Client: The target is a DUF1311 domain-containing protein from Sphingomonas, possibly just one domain of it. Its sequence is: MMRQKLALIFCGSMLLHSPTLAQAVPEGMQKEASGASDICGVVGQNALAIREKLRADPTIDEEPSGSSRFETYFSKVETIQWTVTTKADAAYPAVTCVHLFESGGGTDMNRQMRCDASQNACDSLFLEFQAHDEQIKRQLRGG

My starting binder is a 113-residue nanobody: QVQLQESGGGLVQPGGSLRLSCAASGTIFGSLIMGWYRQAPGKERELVASIILDVVTIYAESVEGRFTISRDNVKNTLYLQMNSLKPEDTAMYYCRDDFSESWGQGTQVTVSS

Predicted structure:
Amino acid sequence: MMRQKLALIFCGSMLLHSPTLAQAVPEGMQKEASGASDICGVVGQNALAIREKLRADPTIDEEPSGSSRFETYFSKVETIQWTVTTKADAAYPAVTCVHLFESGGGTDMNRQMRCDASQNACDSLFLEFQAHDEQIKRQLRGG
Amino acid sequence: QVQLQESGGGLVQPGGSLRLSCAASGTIFGSLIMGWYRQAPGKERELVASIILDVVTIYAESVEGRFTISRDNVKNTLYLQMNSLKPEDTAMYYCRDDFSESWGQGTQVTVSS
Repeated sequence: MMRQKLALIFCGSMLLHSPTLAQAVPEGMQKEASGASDICGVVGQNALAIREKLRADPTIDEEPSGSSRFETYFSKVETIQWTVTTKADAAYPAVTCVHLFESGGGTDMNRQMRCDASQNACDSLFLEFQAHDEQIKRQLRGG
Repeated sequence: QVQLQESGGGLVQPGGSLRLSCAASGTIFGSLIMGWYRQAPGKERELVASIILDVVTIYAESVEGRFTISRDNVKNTLYLQMNSLKPEDTAMYYCRDDFSESWGQGTQVTVSS
């Protein structure tokens, strides 16, 4: 049995009413003005700074990717995957992570994202990973 | 588009082993869930094993402890190691990328006493 953190995945249709304020943007997809972001425990001033910390951390392994759009990093101990966009992706630079953890007798997941690209590219990237997350949630619930 | 090609099936005696491979080509964007399914004659296709985030594995009860799913992201290949094979494991085996909803063409596994 998996418990989902209250996913903060909002029903987006009503939220398009005020896009410039972005109050309904899912919590993990908030635009970062100029401050540092904490992406699954890796803190940096922007997505590229976080990428460099991922590469420098000896407890985090880079997993080769079959995609020109992404680099993938992984911690087995923490059960966290980070995905970093390359210049081949419209949402460059960005970093997102997904964390699987035990909660309430099951496995839960949480995603965070820092995206330093245009709003449209960042929104598209977020929706792409949201779709992946829904598939993961279905598998964790048994199907 | 994603193209999947299974291989490694064949005829094996009970108790034997096989290793299935699924080579993926095309763009596999952020594919976090891949899996193996099987279909015996006259039956519906069923999940055999899934791998999520290269860490979380899920197995059908009938194969747990005997089958191992793994993924090589460098070769863009999904594997299924099948040990202690039984006649009821006889089926066409398919790999799937859940995000793109792509299926391979299948590879036949026959376990004959």

What does the site look like?

Consultant: It spans several strands, neighbouring loops and a helical stretch near the target's C-terminus, mixing hydrophobic and polar side chains. All structures and binding effects here are computed, not measured in a laboratory. Numbering is sequential along each chain, without an antibody scheme. Substitutions are always in the binder, and each variant is compared with the template, meaning the best design so far.

Client: The starting design has no reliable pose, so I33 in CDR1 has no contacts to assign. How is binding affected by I33->L?

Consultant: Very positively, in the prediction, and this variant becomes the template. A defined complex appears, with L33 against the target's helical I136 and Q139. Leucine is the same size as isoleucine but branches farther from the backbone, so shape probably makes the difference.

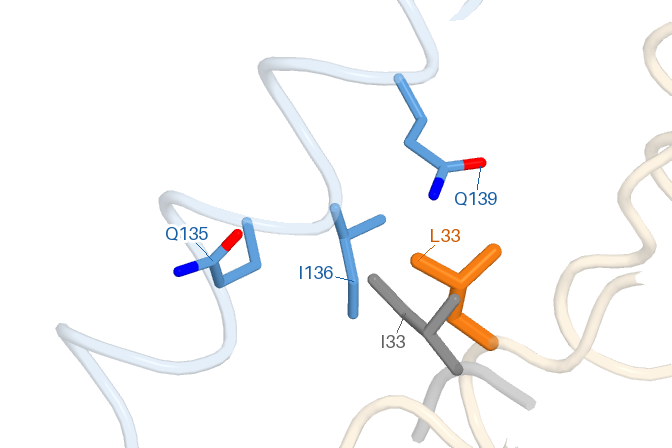
I33->L beside target Q135, I136 and Q139, with the old side chain gray, the new one orange and target residues blue. Each close-up shows one of several predicted models, with close polar atoms joined by dashes; a bond that most other predictions lack is treated as absent in the text.

Client: F29 in CDR1 makes no consistent contact, while I52 in CDR2 rests on target L100, I136 and L140. Should F29->W + I52->F go into affinity maturation?

Consultant: No; the pair is predicted to undermine binding severely, and no dependable pose remains. Phenylalanine may overfill the hydrophobic patch that I52 occupies, but the larger tryptophan could also be responsible.

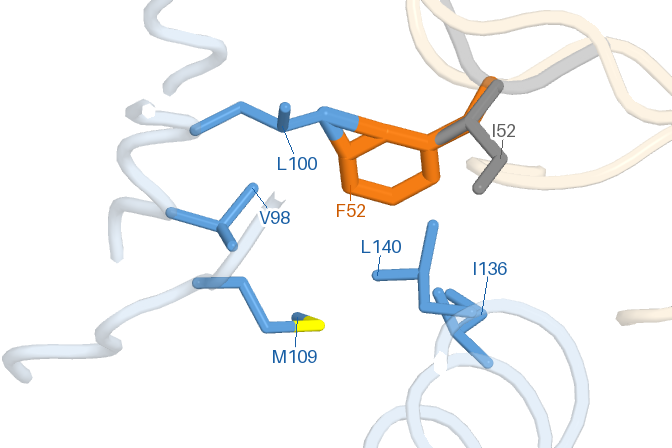
I52->F with target V98, L100, I136 and L140.

Client: S50 in CDR2 hydrogen-bonds to target Q139. Which binds more tightly, the S50->H variant or the template?

Consultant: The template, by prediction. H50 keeps the bond and also packs against Q139, and the binder gains contacts with target F70 and E63. However, binder I52 loses target L100, and binder I58 loses L140. The ring may be displacing its hydrophobic neighbours.

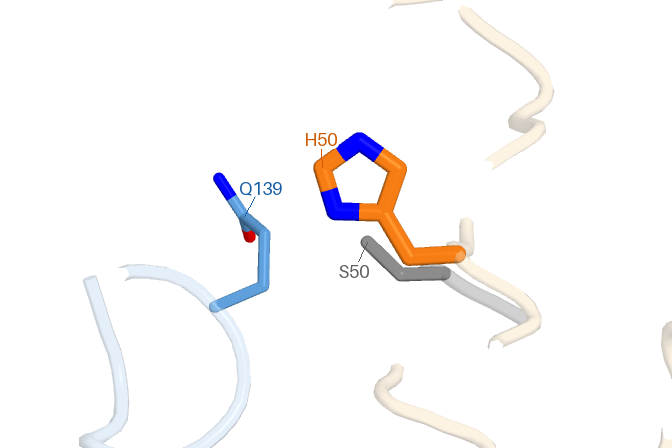
S50->H next to target Q139.

Client: L32 in CDR1 lies against target Q81, V98 and I136. What happens to affinity with L32->H?

Consultant: Predicted affinity falls. H32 finds no lasting partner and the binder shifts, picking up contacts elsewhere while its L53 leaves target F74. A polar ring seems a poor replacement for leucine on this largely hydrophobic surface between strands and helix.

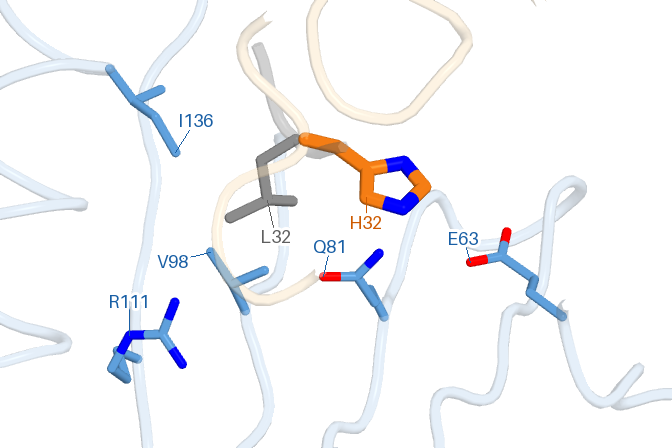
L32->H among target Q81, V98, R111 and I136.

Client: V55 in CDR2 touches target T79. Any binding penalty from V55->H?

Consultant: Yes, the model predicts a penalty. H55 still touches T79, but the pose moves. Perhaps the larger side chain is awkward here, though the contacts give no clear explanation.

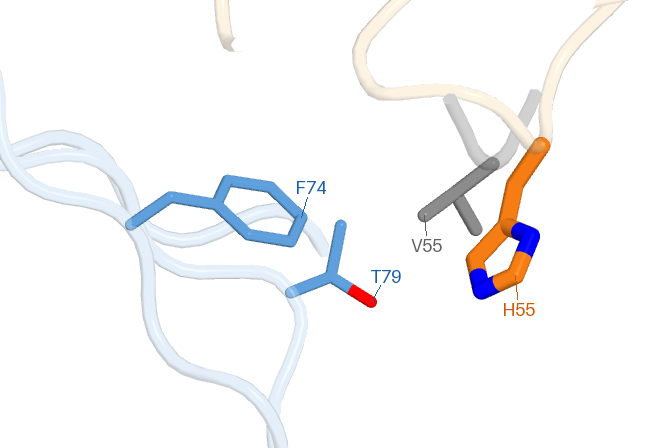
V55->H near target F74 and T79.

Client: Back to L33, which sits on target I136 and Q139. How is binding affected by L33->Y?

Consultant: Very negatively, as modelled; the complex loses its defined pose. Tyrosine is probably too bulky against the helix. Since isoleucine also gives no reliable pose, the position seems to need a particular shape as well as hydrophobicity.

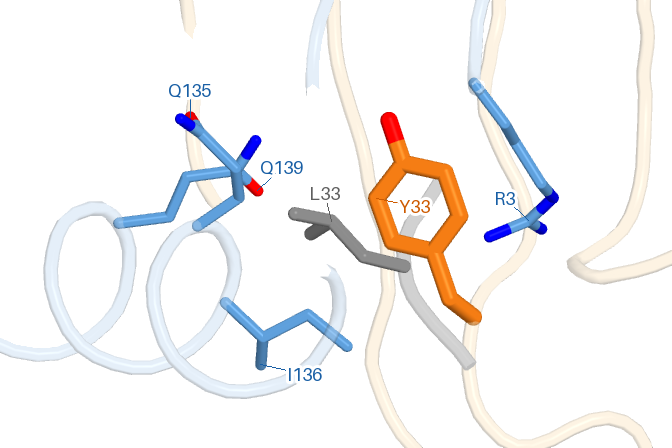
L33->Y with target Q135, I136 and Q139.

Client: L53 in CDR2 contacts target F74, Q81 and L100. Does L53->G belong in the maturation round?

Consultant: No; it is expected to weaken binding. G53 holds no steady contact, and a new one between binder L33 and target Q135 does not compensate. Removing the side chain presumably uncovers hydrophobic surface on the strands and makes the loop more flexible.

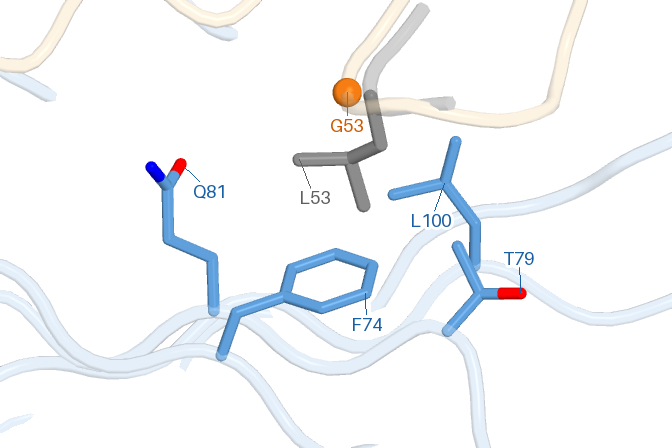
L53->G facing target F74, T79, Q81 and L100.

Client: Take that same L53, on target F74, Q81 and L100, along with F99 in CDR3, on target H132. Which is tighter, L53->F + F99->Y or the template?

Consultant: Neither; they look equivalent in the prediction, so the template stays. F53 adds target T79 and I80 to leucine's contacts. Y99 reaches F70, hydrogen-bonds to E128 and makes a backbone hydrogen bond to H132. Meanwhile binder I52 loses target L100, and I58 loses L140. Gains and losses may cancel, and I cannot separate the two substitutions.

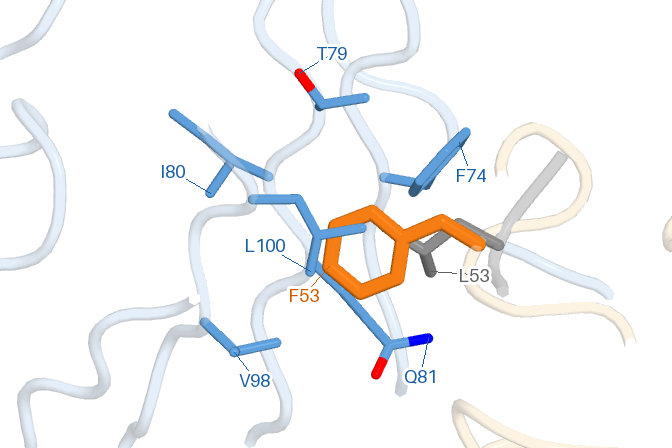
L53->F with target F74, T79, I80, Q81 and L100.

Client: I28 in CDR1 only grazes target S65. What does I28->V do to affinity?

Consultant: Predicted affinity holds steady, and I28 stays. V28 forms a hydrogen bond with target G66, backbone to backbone. That bond needs no particular side chain, which may be why losing a methyl group matters little.

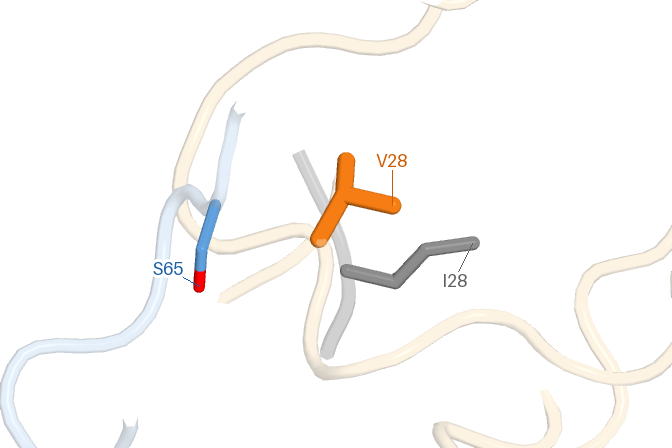
I28->V beside target S65.

Client: L33 packs against target I136 and Q139, and S50 hydrogen-bonds to Q139. Is there a penalty for L33->T + S50->N?

Consultant: Yes, a large predicted one, with no trustworthy pose left. Threonine is smaller and more polar than leucine and branches close to the backbone, like the original isoleucine. Asparagine is bigger than serine. Either could spoil the fit around Q139.

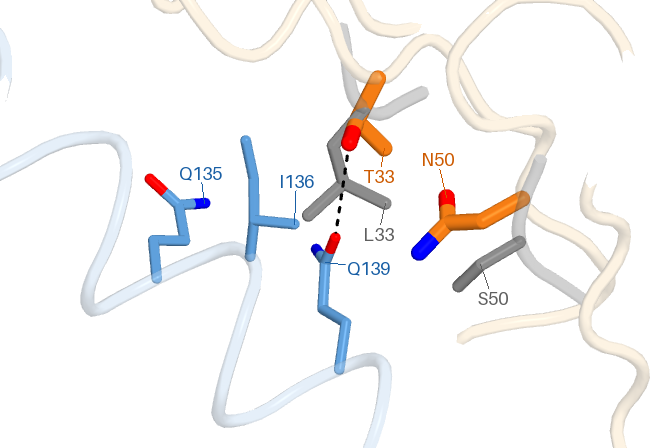
L33->T + S50->N with target Q135, I136 and Q139.

Client: F29 has no stable partner in the template. How does F29->I affect binding?

Consultant: It doesn't, really, according to the model, so F29 is kept. I29 touches target S67 and F70, and the binder's framework N73 gains a hydrogen bond to target E63. These contacts around the target's loop apparently add little.

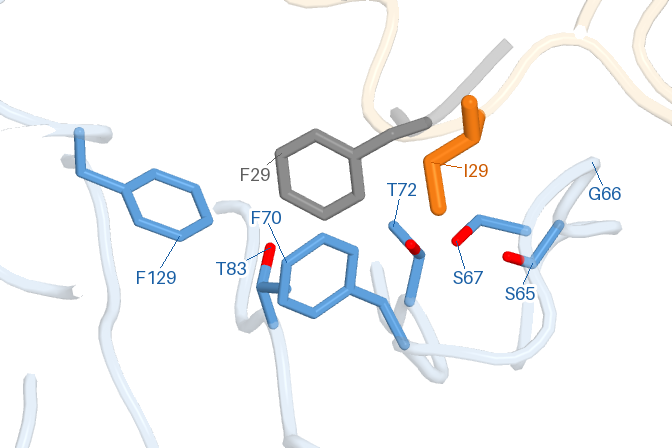
F29->I near target S67, F70, T83 and F129.

Client: L32 rests on target Q81, V98 and I136, while V56 in CDR2 just brushes L100, T107 and L140. Should L32->N + V56->N go forward?

Consultant: No; predicted binding suffers badly and the pose becomes uncertain. Both substitutions put a polar amide by hydrophobic surface, where shedding water is costly. That agrees with the histidine result at 32, though N56 may share the blame.

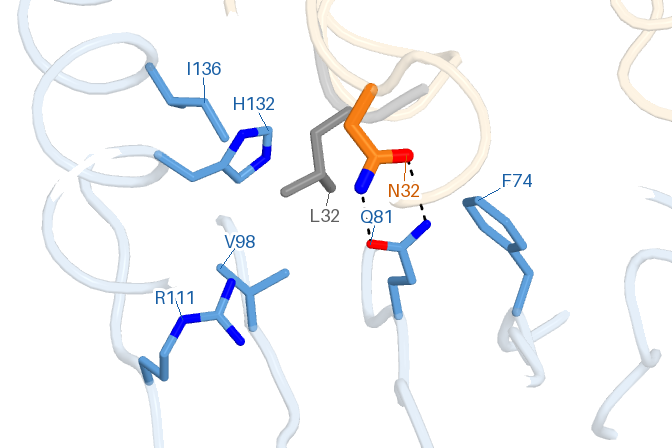
L32->N among target Q81, V98 and I136.

Client: F99 touches target H132. Compare F99->W with the template: which binds more tightly?

Consultant: The F99->W variant is predicted to, and it becomes the template, carrying L33 and W99. Tryptophan keeps H132 and extends to target F70, E128 and F129. Its larger ring system probably covers this aromatic patch more fully, bridging strand and helix.

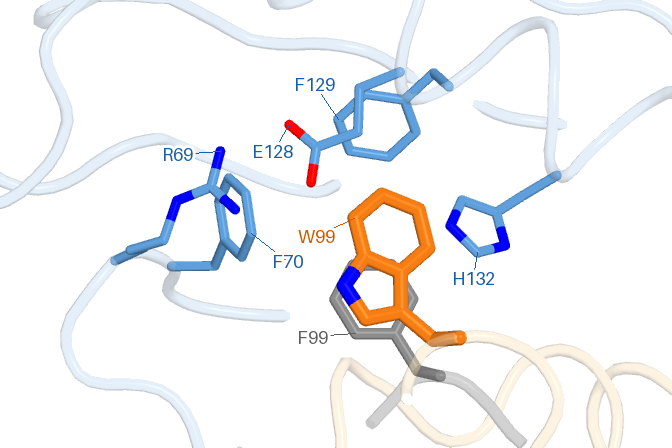
F99->W with target F70, E128, F129 and H132.

Client: S50 still has its hydrogen bond to target Q139. What happens to affinity with S50->A?

Consultant: Computed affinity falls. Without the hydroxyl the bond is gone, the pose shifts and binder I52 loses target I136, although binder D98 now touches H132. Taken with histidine, this suggests position 50 needs to be both small and able to hydrogen-bond.

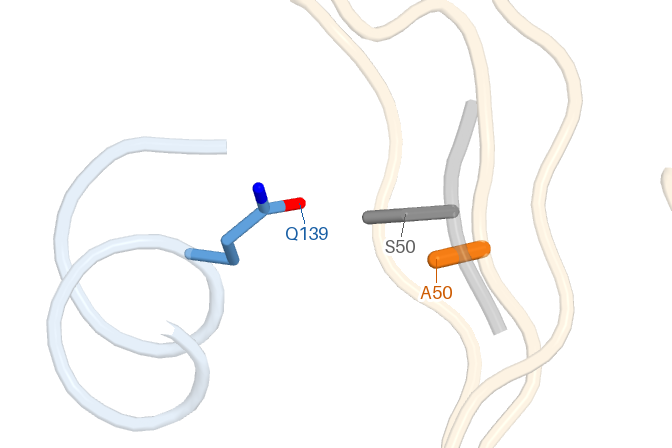
S50->A next to target Q139.

Client: I28 skims target S65, and I58 in CDR2 packs against Q139 and L140. Any penalty from I28->L + I58->K?

Consultant: Yes, a penalty is predicted. L28 makes a backbone hydrogen bond with S65, but K58 only brushes Q139, G142 and G143, and binder L33 loses target I136. I suspect the charged lysine, which gives up the packing on L140, but neither substitution is tested alone.

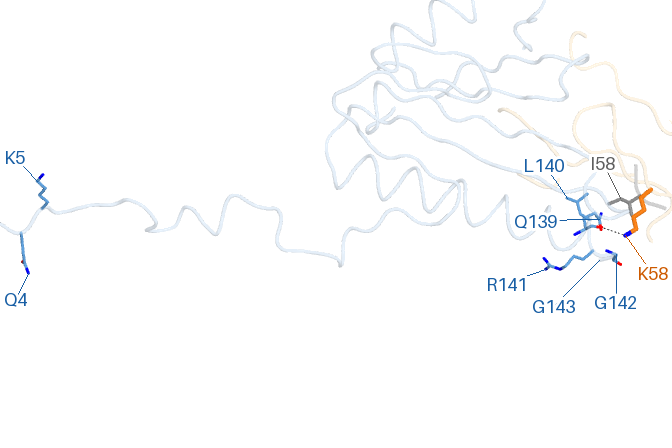
I58->K near target Q139, L140, G142 and G143.

Client: With W99 in place, F29 still lacks a steady contact. How is binding affected by F29->I on this template?

Consultant: Again it isn't, as far as the prediction shows, and F29 remains. This time I29 lies against target E63 and P64. Different partners with the same outcome suggest that isoleucine has no specific niche here.

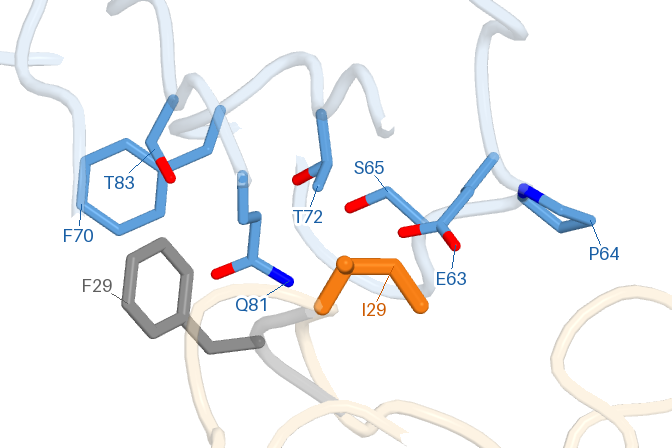
F29->I near target E63, P64, S65 and F70.

Client: W99 covers target F70, E128, F129 and H132. Is W99->D one for the maturation round?

Consultant: No; it is predicted to damage binding greatly. D99 keeps only a glancing contact with H132, the pose shifts, and binder T27 leaves target G66. Aspartate is too small to cover the aromatic patch, and its negative charge may be repelled by E128.

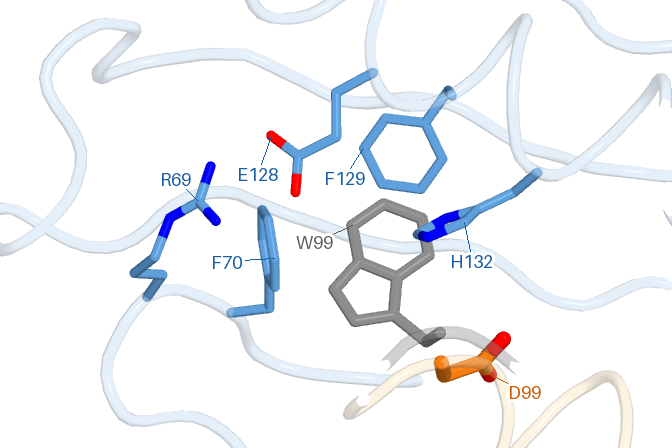
W99->D with target F70, E128, F129 and H132.

Client: L53 packs against target F74, Q81 and L100, while Y59 in CDR2 has no regular contact. Which is tighter, L53->I + Y59->R or the template?

Consultant: The variant, in the prediction, so both substitutions are kept. I53 retains leucine's partners and adds target T79, while R59 makes no steady contact either. Binder S31 gains hydrogen bonds to target Q81, and L33 reaches Q135. In exchange, binder G30 loses its backbone bond to Q81, and V55 leaves T79. Isoleucine may seat the loop better, but an indirect effect of arginine cannot be excluded.

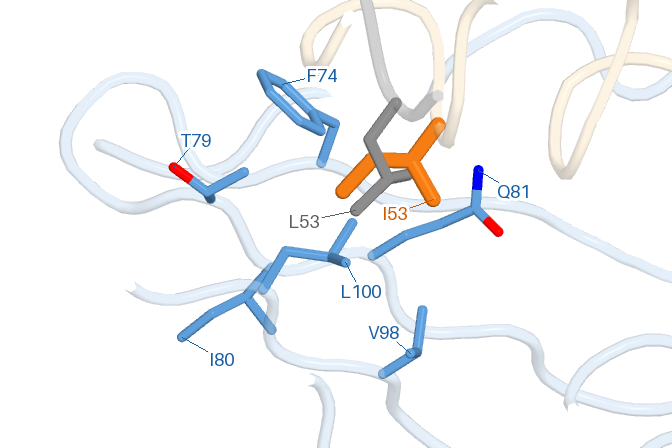
L53->I with target F74, T79, Q81 and L100.

Client: Which design comes out best overall?

Consultant: That one, combining I33->L + L53->I + Y59->R + F99->W. It has a confidently modelled interface and is predicted to bind far better than the start. Its sequence is: QVQLQESGGGLVQPGGSLRLSCAASGTIFGSLLMGWYRQAPGKERELVASIIIDVVTIRAESVEGRFTISRDNVKNTLYLQMNSLKPEDTAMYYCRDDWSESWGQGTQVTVSS

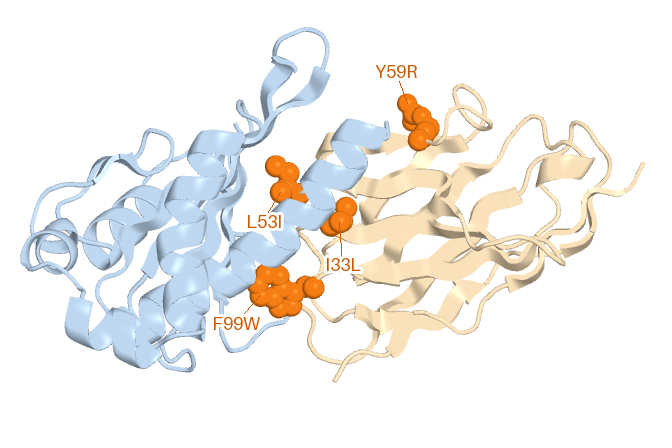
The whole final complex, with the target pale blue, the binder pale orange and the side chains that differ from the start as orange spheres.

Client: So what does this target want from a binder?

Consultant: The predictions favor hydrophobic side chains of the right shape across the helix and strands. That means leucine at binder 33 against target Q135, I136 and Q139, and tryptophan at 99 over F70, E128, F129 and H132. Position 53 needs a substantial hydrophobic residue against target F74 and L100, with isoleucine in the best design. Binder L32 and I52 also rest on target I136, and I52 and I58 on L140, though the evidence for those two comes from paired substitutions.

Polar contacts complete the fit. A small serine at binder 50 hydrogen-bonds to target Q139, as does framework Y37, while binder S31 bonds to Q81 and D98 to H132. Positions 28 and 29 tolerate the aliphatic replacements tried singly, even though F29 settles on target F70, T83 and F129 in the final model.

The predictions argue against isoleucine or tyrosine at 33, histidine at 32, 50 or 55, alanine at 50, glycine at 53 and aspartate at 99. They also favor preserving the packing on target L100, I136 and L140, since variants that loosen it show no net benefit even when they gain contacts elsewhere.